The starting design is an 88-residue minibinder against PilL, a type IV pilus biogenesis protein from Enterobacterales.

Target sequence: MPKTPIQTEKNWRAQKGSTLKETLYLWVEQEKCLPDKKRTWSLIWDTDTNYRIDAPLSFSGTFRDALNGIFRLYAKATVPLFAGINTTQCLLKVDDQERHS

Starting binder: SIKGWYFLLVEAKDADRTRRRITRLLEAAGYEIVSDKVQQVRNKNGSRPYVLFEVKPSDDPEDFDDLVREFNDDFSITYASDFERIVR

In silico complex, binder last:
């Protein structure tokens, strides 16, 4: 048996015609909350702004890698959106607060 | 992150009732409600309404971990005091 867990890279997809919010909902519901694995991540959508996915998107890597990739695509959006995570509680928070607290 | 502030995500079949009950408990425990709103939270069990609270310490706040522990028999709560920003 391996003494250290092997991290699995995945392929993360956003479907044309969906939205950023719906895409992230799908990602969090499938991401296991380690180390317990009894639950998955949850999404806090703390903004009134959402964006349509206008083309199919694909990202490789960890959950964090995928979040980096998708949020960089909206860096010049009219209302920029930001992602924050808490790995202990397995929460992904999306807001439009430019100032990080 | 803002020192001592917490985000609470409380499962709510009745958002107005849950909002009122949690507000009373938090205020009695020395916390002030900065904001609250209803949102859908999606996880393995589907999409369910939750009340998202943002709270900060006020006068003589109780330890938040102890407070949430008291709540857990009556409420389904997830909370965090900080978030690591992913992209700038």
């Amino acid at each position: 048996m391996p003494k250290t867990p092997i991290q699995t890279e995945k392929n993360w997809r956003a479907q044309k015609g969906s939205t950023l919010k719906e895409t992230l909902y799908l990602w969090v519901e499938q991401e296991k909350c380690l180390p317990d694995k009894k639950r998955t991540w949850s999404l806090i959508w703390d903004t009134d702004t959402n964006y349509r996915i206008d083309a199919p998107l694909s990202f490789s890597g960890t959950f964090r890698d995928a979040l980096n990739g998708i949020f960089r695509l909206y860096a010049k959006a009219t209302v920029p959106l930001f992602a924050g995570i808490n790995t202990t509680q397995c929460l992904l928070k999306v807001d439009d607060q430019e100032r990080h607290s | 992150s803002i020192k001592g502030w917490y985000f609470l995500l409380v499962e709510a079949k009745d958002a107005d009732r849950t909002r009122r009950r949690i507000t009373r408990l938090l205020e009695a425990a020395g916390y002030e409600i900065v904001s609250d709103k209803v949102q859908q939270v999606r996880n393995k069990n589907g999409s369910r309404p939750y009340v998202l609270f943002e709270v900060k310490p006020s006068d003589d706040p109780e330890d938040f971990d102890d407070l949430v522990r008291e709540f857990n028999d009556d409420f389904s709560i997830t909370y965090a005091s900080d978030f690591e920003r992913i992209v700038r």

The binder's strands lie against the target around Ile44, Asp46, Leu91 and Lys93. Its C-terminal tail runs along the target strand spanning Phe82 to Asn86, making backbone hydrogen bonds, and reaches the helix carrying Arg64, Asn68 and Arg72. All structures and binding outcomes here are computed predictions, not measurements. Each substitution is made in the working design, the best so far, and compared with it.

Phe7Tyr adds a hydroxyl to a ring in the binder's first strand that rests against target Lys93. Predicted binding is flat against the starting design. The tyrosine only grazes target Lys93 and Arg99, and its hydroxyl finds no steady partner.

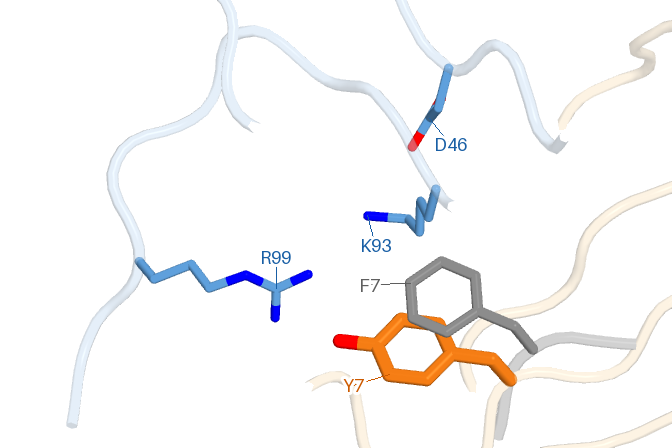
Phe7Tyr near target Asp46, Lys93 and Arg99, with the old side chain gray, the new one orange and target residues blue. Here and below, any dashes link polar atoms that lie close in one sampled model; the discussion ignores those that don't recur across predictions.

Glu84Asp shortens a tail residue that forms a salt bridge with target Arg64 and a backbone hydrogen bond with target Ile85. This binder is predicted to engage the target about as tightly as the working design. The salt bridge goes and the backbone bond stays, suggesting that the charge pair is dispensable.

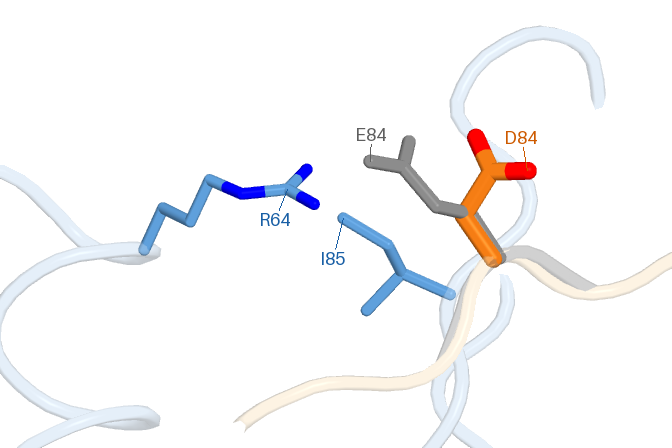
Glu84Asp with target Arg64 and Ile85.

Gln40His changes a second-strand residue whose backbone hydrogen-bonds to target Tyr25. The variant's modelled binding is about as strong as before. Histidine loses that bond and merely brushes target Leu43, Ile44 and Trp45, so the bond probably contributes little.

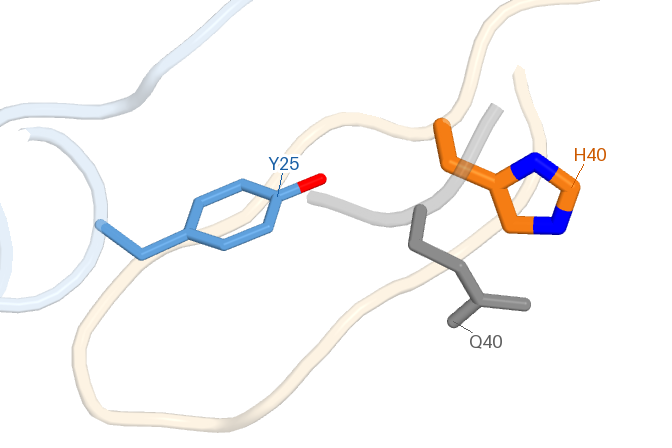
Gln40His with target Tyr25.

Phe83Tyr alters a tail ring nestled against target Gly84, Ile85, Asn86, Leu91 and Lys93. The swap does not appreciably alter predicted binding. Tyrosine keeps the same neighbors, so there seems to be room for a hydroxyl but no reward for it. Elsewhere, binder Lys44 meets target Thr40, and binder Phe7 leaves target Lys93.

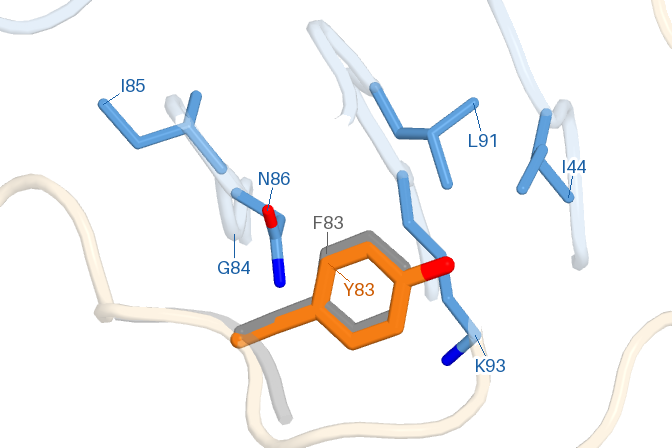
Phe83Tyr among target Gly84, Ile85, Asn86, Leu91 and Lys93.

Arg42Glu reverses the charge of a second-strand residue that pairs with target Glu22 and leans on target Tyr25. It is expected to leave binding much as it is. Glutamate keeps the Tyr25 contact, pairs with target Lys21 instead, and makes a backbone bond with target Leu43. With opposite charges side by side, this patch can apparently accommodate either sign.

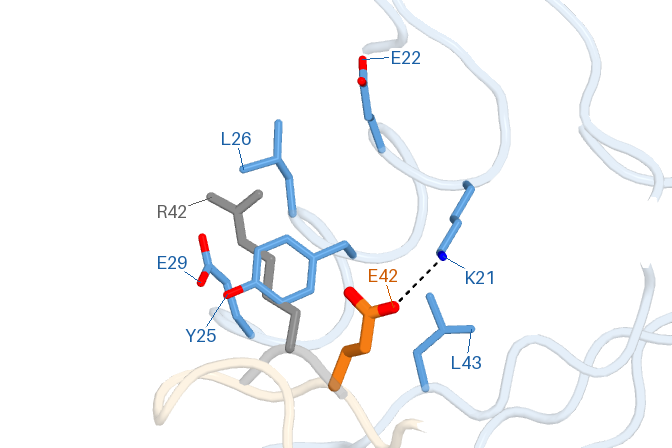
Arg42Glu with target Lys21, Glu22, Tyr25 and Leu43.

Phe7Leu replaces the ring beside target Lys93 with a branched aliphatic chain. Computed binding stays level. Leucine still lies against the lysine, whose long hydrocarbon stem evidently does not need an aromatic partner, and binder Val41 picks up target Ile44.

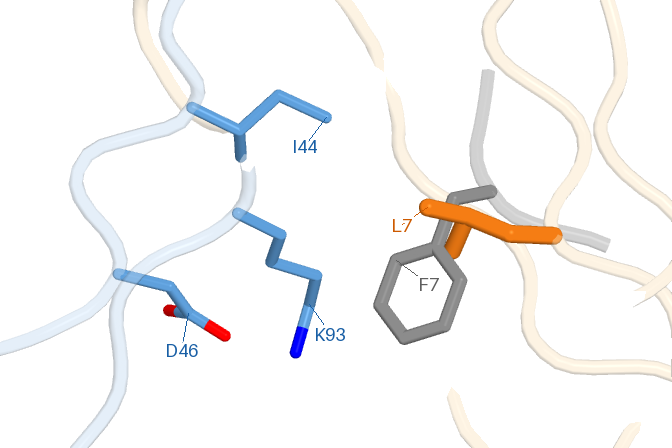
Phe7Leu near target Ile44, Asp46 and Lys93.

Arg85Leu removes the charge from a tail residue lying against target Phe82. The resulting binder is predicted to hold on about as tightly as the working design. Leucine only skims target Phe82, Ala83 and Gly84. New contacts elsewhere, including a bond from the backbone of binder Tyr79 to target Gln89, may offset the looser fit.

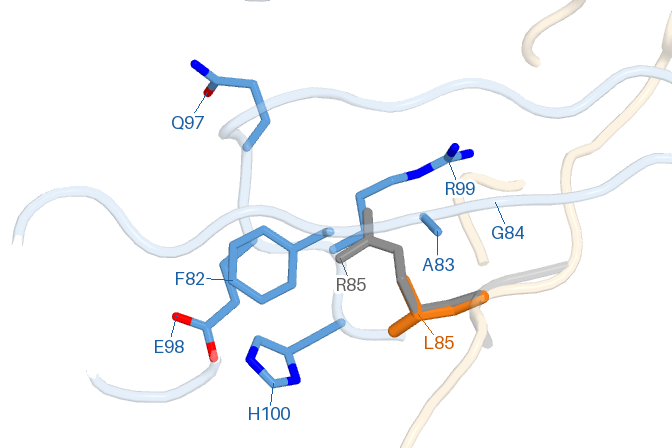
Arg85Leu with target Phe82, Ala83, Gly84 and the loop from Gln97 to His100.

Phe7Met puts a flexible side chain in place of the ring against target Lys93. Modelled binding is again about equally strong, and methionine keeps the contact. With tyrosine, leucine and methionine all tolerated, this position looks indifferent to exact shape. The working design is still the starting sequence.

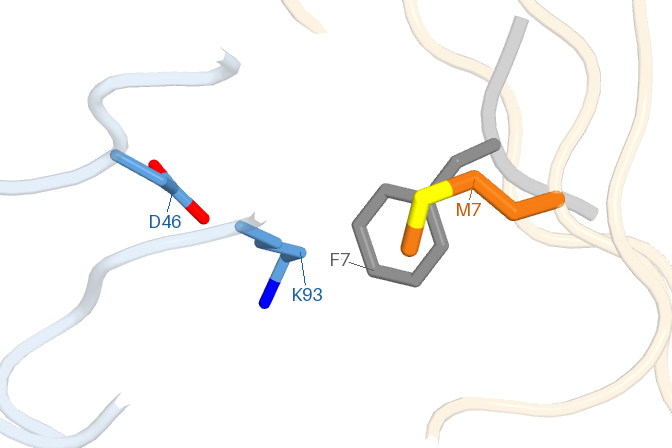
Phe7Met near target Asp46 and Lys93.

Tyr79Phe takes the hydroxyl off a fourth-strand ring that only grazes target Gln89 and Leu91. The change boosts predicted binding and is carried forward. Phenylalanine settles against target Asn86, Gln89 and Leu91, while binder Ala80 gives up its contact with that asparagine. Without a hydroxyl to keep solvated or bonded, the ring can probably sit closer to the nonpolar leucine.

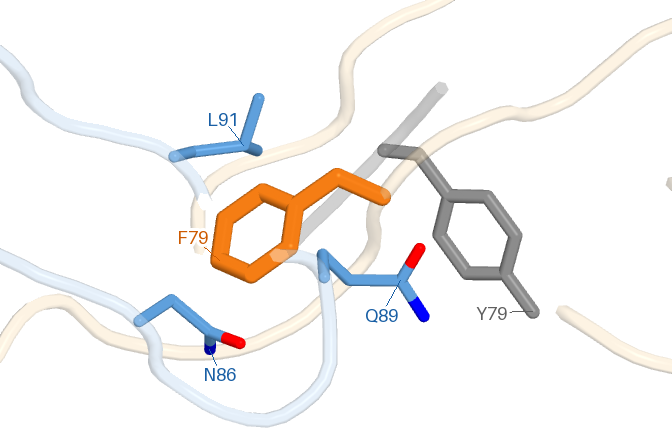
Tyr79Phe with target Asn86, Gln89 and Leu91.

Phe83Leu trims the tail residue that touches target Gly84, Ile85, Asn86, Leu91 and Lys93. It is expected to weaken binding relative to the working design, which now has Phe79. Leucine keeps the other neighbors but no longer reaches target Leu91. That lost hydrophobic contact may be the cost in this pose, despite added contacts from binder Leu9 and Val41 to target Ile44.

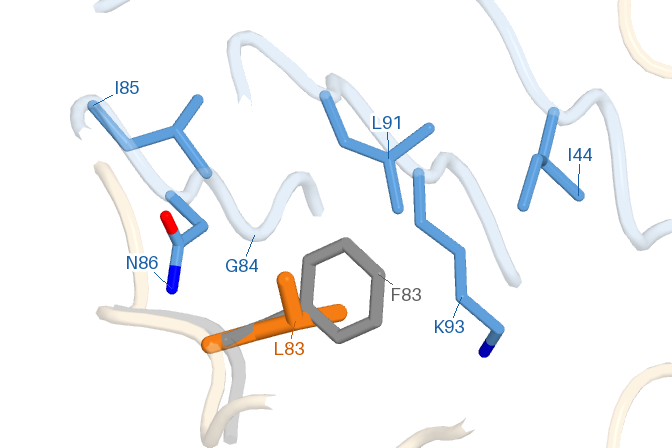
Phe83Leu with target Gly84, Ile85, Asn86, Leu91 and Lys93.

Leu9Tyr enlarges a first-strand residue that, in the working design, lightly touches target Ile44 and Leu91. Predicted binding is sharply down. Tyrosine does press against Ile44, but binder Gln39 loses its contact there, and binder Phe79 comes away from target Asn86. The larger ring likely disturbs the fit of the surrounding sheet.

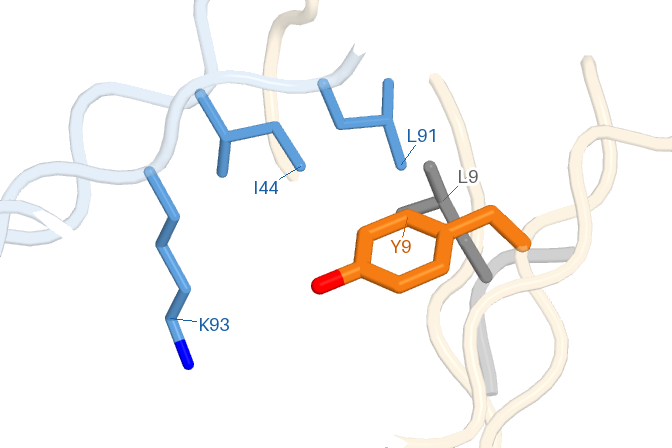
Leu9Tyr with target Ile44, Leu91 and Lys93.

Ile86Trp changes a tail residue tucked against target Leu67, Asn68, Ala83 and Ile85, with a backbone hydrogen bond to that alanine. This binder is predicted to engage the target less tightly than the working design. Tryptophan touches target Arg64, Asn68 and Ile85, but loses Leu67, Ala83 and the backbone bond. The indole is probably too large for the groove between helix and strand, and pulls the tail out of place.

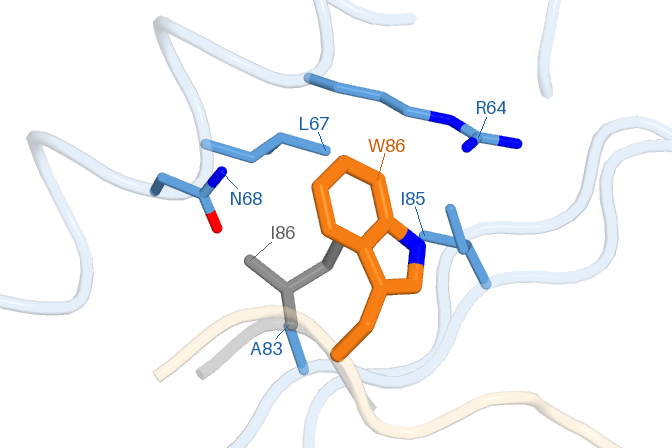
Ile86Trp with target Arg64, Leu67, Asn68, Ala83 and Ile85.

Arg88Asp reverses the charge of the binder's last residue, which touches the likewise positive target Arg72. The variant is modelled to bind about as strongly as the working design. Aspartate makes no lasting contact with the target. Removing a repulsion might be expected to help, but a mobile chain end can probably escape it anyway.

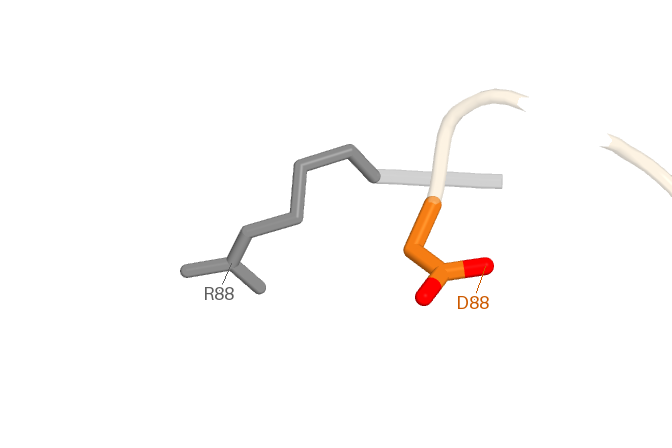
Arg88Asp, with the old binder laid onto the new pose and no target residue close enough to draw.

Ser81Gly removes a fourth-strand side chain that hydrogen-bonds to target Asn86. The change strengthens predicted binding, so Gly81 joins Phe79 in the working design. Glycine has no steady target contact, and binder Lys44 is no longer close to the like-charged target Lys32. The contacts do not clearly explain the gain, though extra backbone freedom where the strand meets the tail is a possibility.

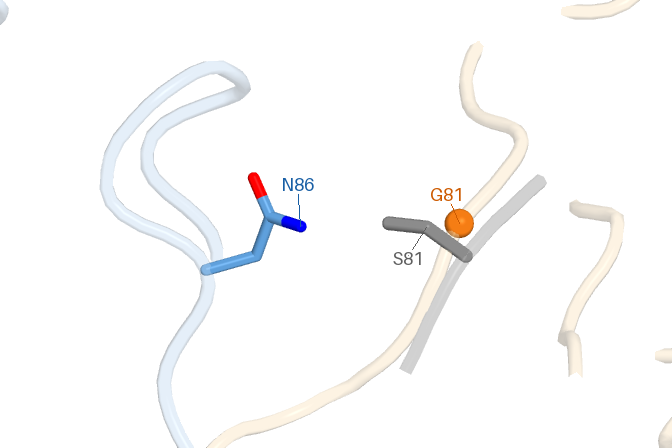
Ser81Gly with target Asn86.

Phe83Val puts a short, beta-branched side chain where the ring now touches target Gly84, Ile85, Leu91 and Lys93. It is expected to weaken binding. Valine retains only Gly84 and Ile85, and appears too short to span the patch. New bonds from the backbones of binder Thr78 and Ala80 to target Arg39 and Gln89 do not make up the difference.

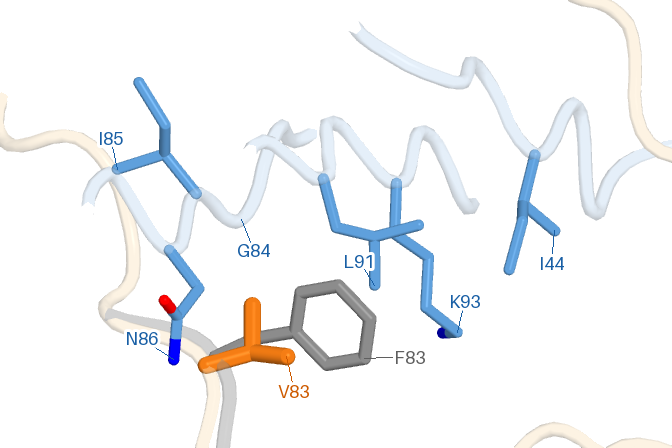
Phe83Val with target Gly84, Ile85, Leu91 and Lys93.

Gly46Met adds a side chain to a binder loop position with no steady target contact. Computed binding drops steeply. Methionine makes no lasting contact either, while binder Gln39, Asn43 and Lys44 lose their packing against target Asp46, Ser42 and Thr40, respectively. The loop may need a backbone conformation that glycine adopts easily, in which case the damage is indirect.

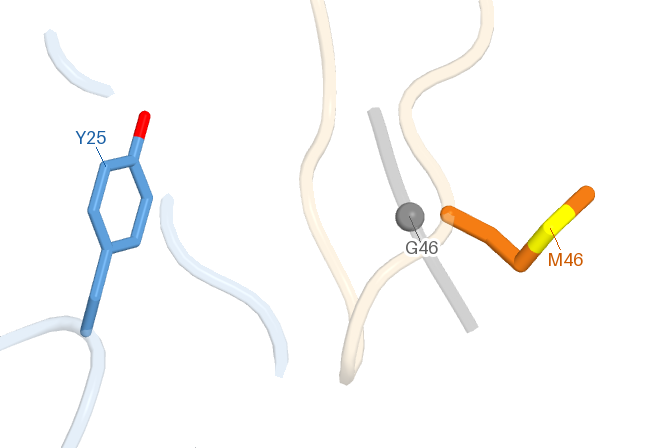
Gly46Met with target Tyr25.

Phe83Leu comes up again, this time alongside Gly81, replacing the ring that touches target Gly84, Ile85, Leu91 and Lys93. The binder bearing it is predicted to engage the target more tightly than the working design, and the substitution is kept. Leucine now holds all of those neighbors, including Leu91, and adds target Asn86. Binder Glu54 gains a salt bridge with target Lys93, though it also nears target Asp46, and binder Arg42 loses its pairing with target Glu22.

Only Ser81Gly separates this design from the earlier leucine variant, so the effect at position 83 depends on its neighbor. Glycine plausibly lets the tail shift enough for the shorter side chain to cover the patch.

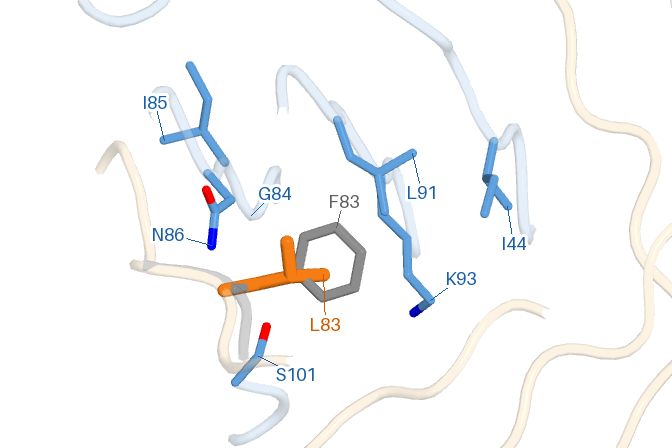
Phe83Leu in the Gly81 background, with target Gly84, Ile85, Asn86, Leu91 and Lys93.

Arg85Tyr replaces a tail residue that now touches target Phe82, forms a salt bridge with target Asp95 and hydrogen-bonds to the backbone of target Gln97. The variant is predicted to bind about as strongly as the working design and is not kept. Tyrosine lies against target Phe82, Ala83, Gly84, Asp95 and His100, and hydrogen-bonds to target Lys93, Asp95 and His100. However, the salt bridges from binder Arg85 and Glu54 both disappear, so the richer contacts look like an even trade.

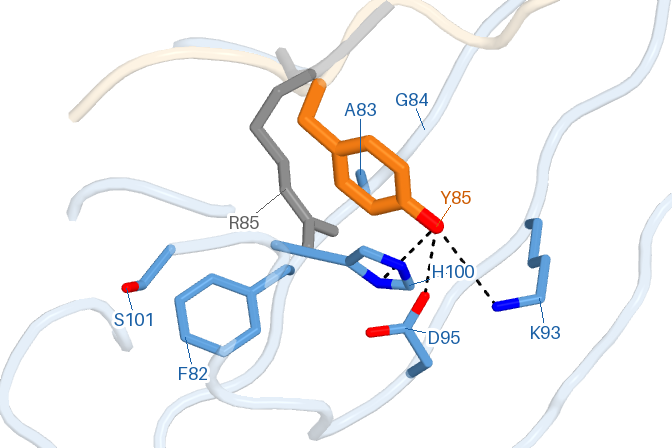
Arg85Tyr with target Phe82, Ala83, Gly84, Lys93, Asp95 and His100.

The best design overall is Tyr79Phe/Ser81Gly/Phe83Leu. Its predicted binding is far better than that of the start, and its interface is modelled with confidence.

Final binder: SIKGWYFLLVEAKDADRTRRRITRLLEAAGYEIVSDKVQQVRNKNGSRPYVLFEVKPSDDPEDFDDLVREFNDDFSITFAGDLERIVR

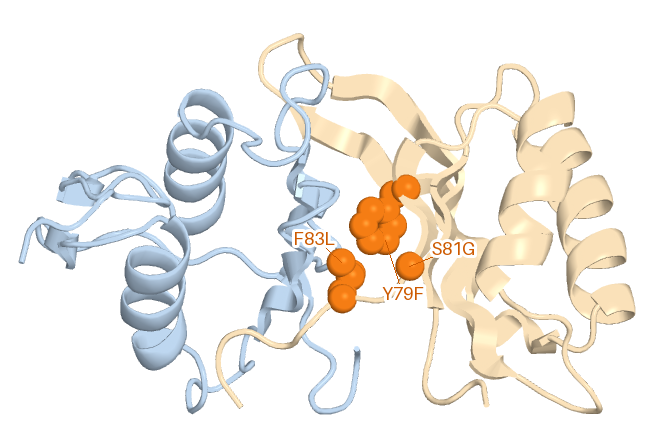
The final complex, with the target pale blue, the binder pale orange and the side chains that differ from the start as orange spheres.

Against this target, the predictions favor a close nonpolar fit around target Asn86 and Leu91, supplied by the binder's last strand and tail. Binder position 79 does better with phenylalanine than with tyrosine. Position 83 needs a hydrophobic side chain that reaches target Leu91 and Lys93: an aromatic ring is preferred to leucine with Ser81, leucine is preferred to phenylalanine with Gly81, and valine falls short. Binder Ile86 suits the groove by target Leu67 and Ile85, with the tail's backbone bonds to target Ala83 and Ile85 intact.

The predictions disfavor extra bulk in the form of tyrosine at binder position 9 or tryptophan at 86. They also favor keeping Gly46, even though it makes no steady contact with the target. Binder positions 7, 40, 42, 84, 85 and 88 tolerate every replacement tried, including charge reversals at 42 and 88. Modelled binding responds more to side-chain fit and, apparently, backbone freedom than to any single salt bridge.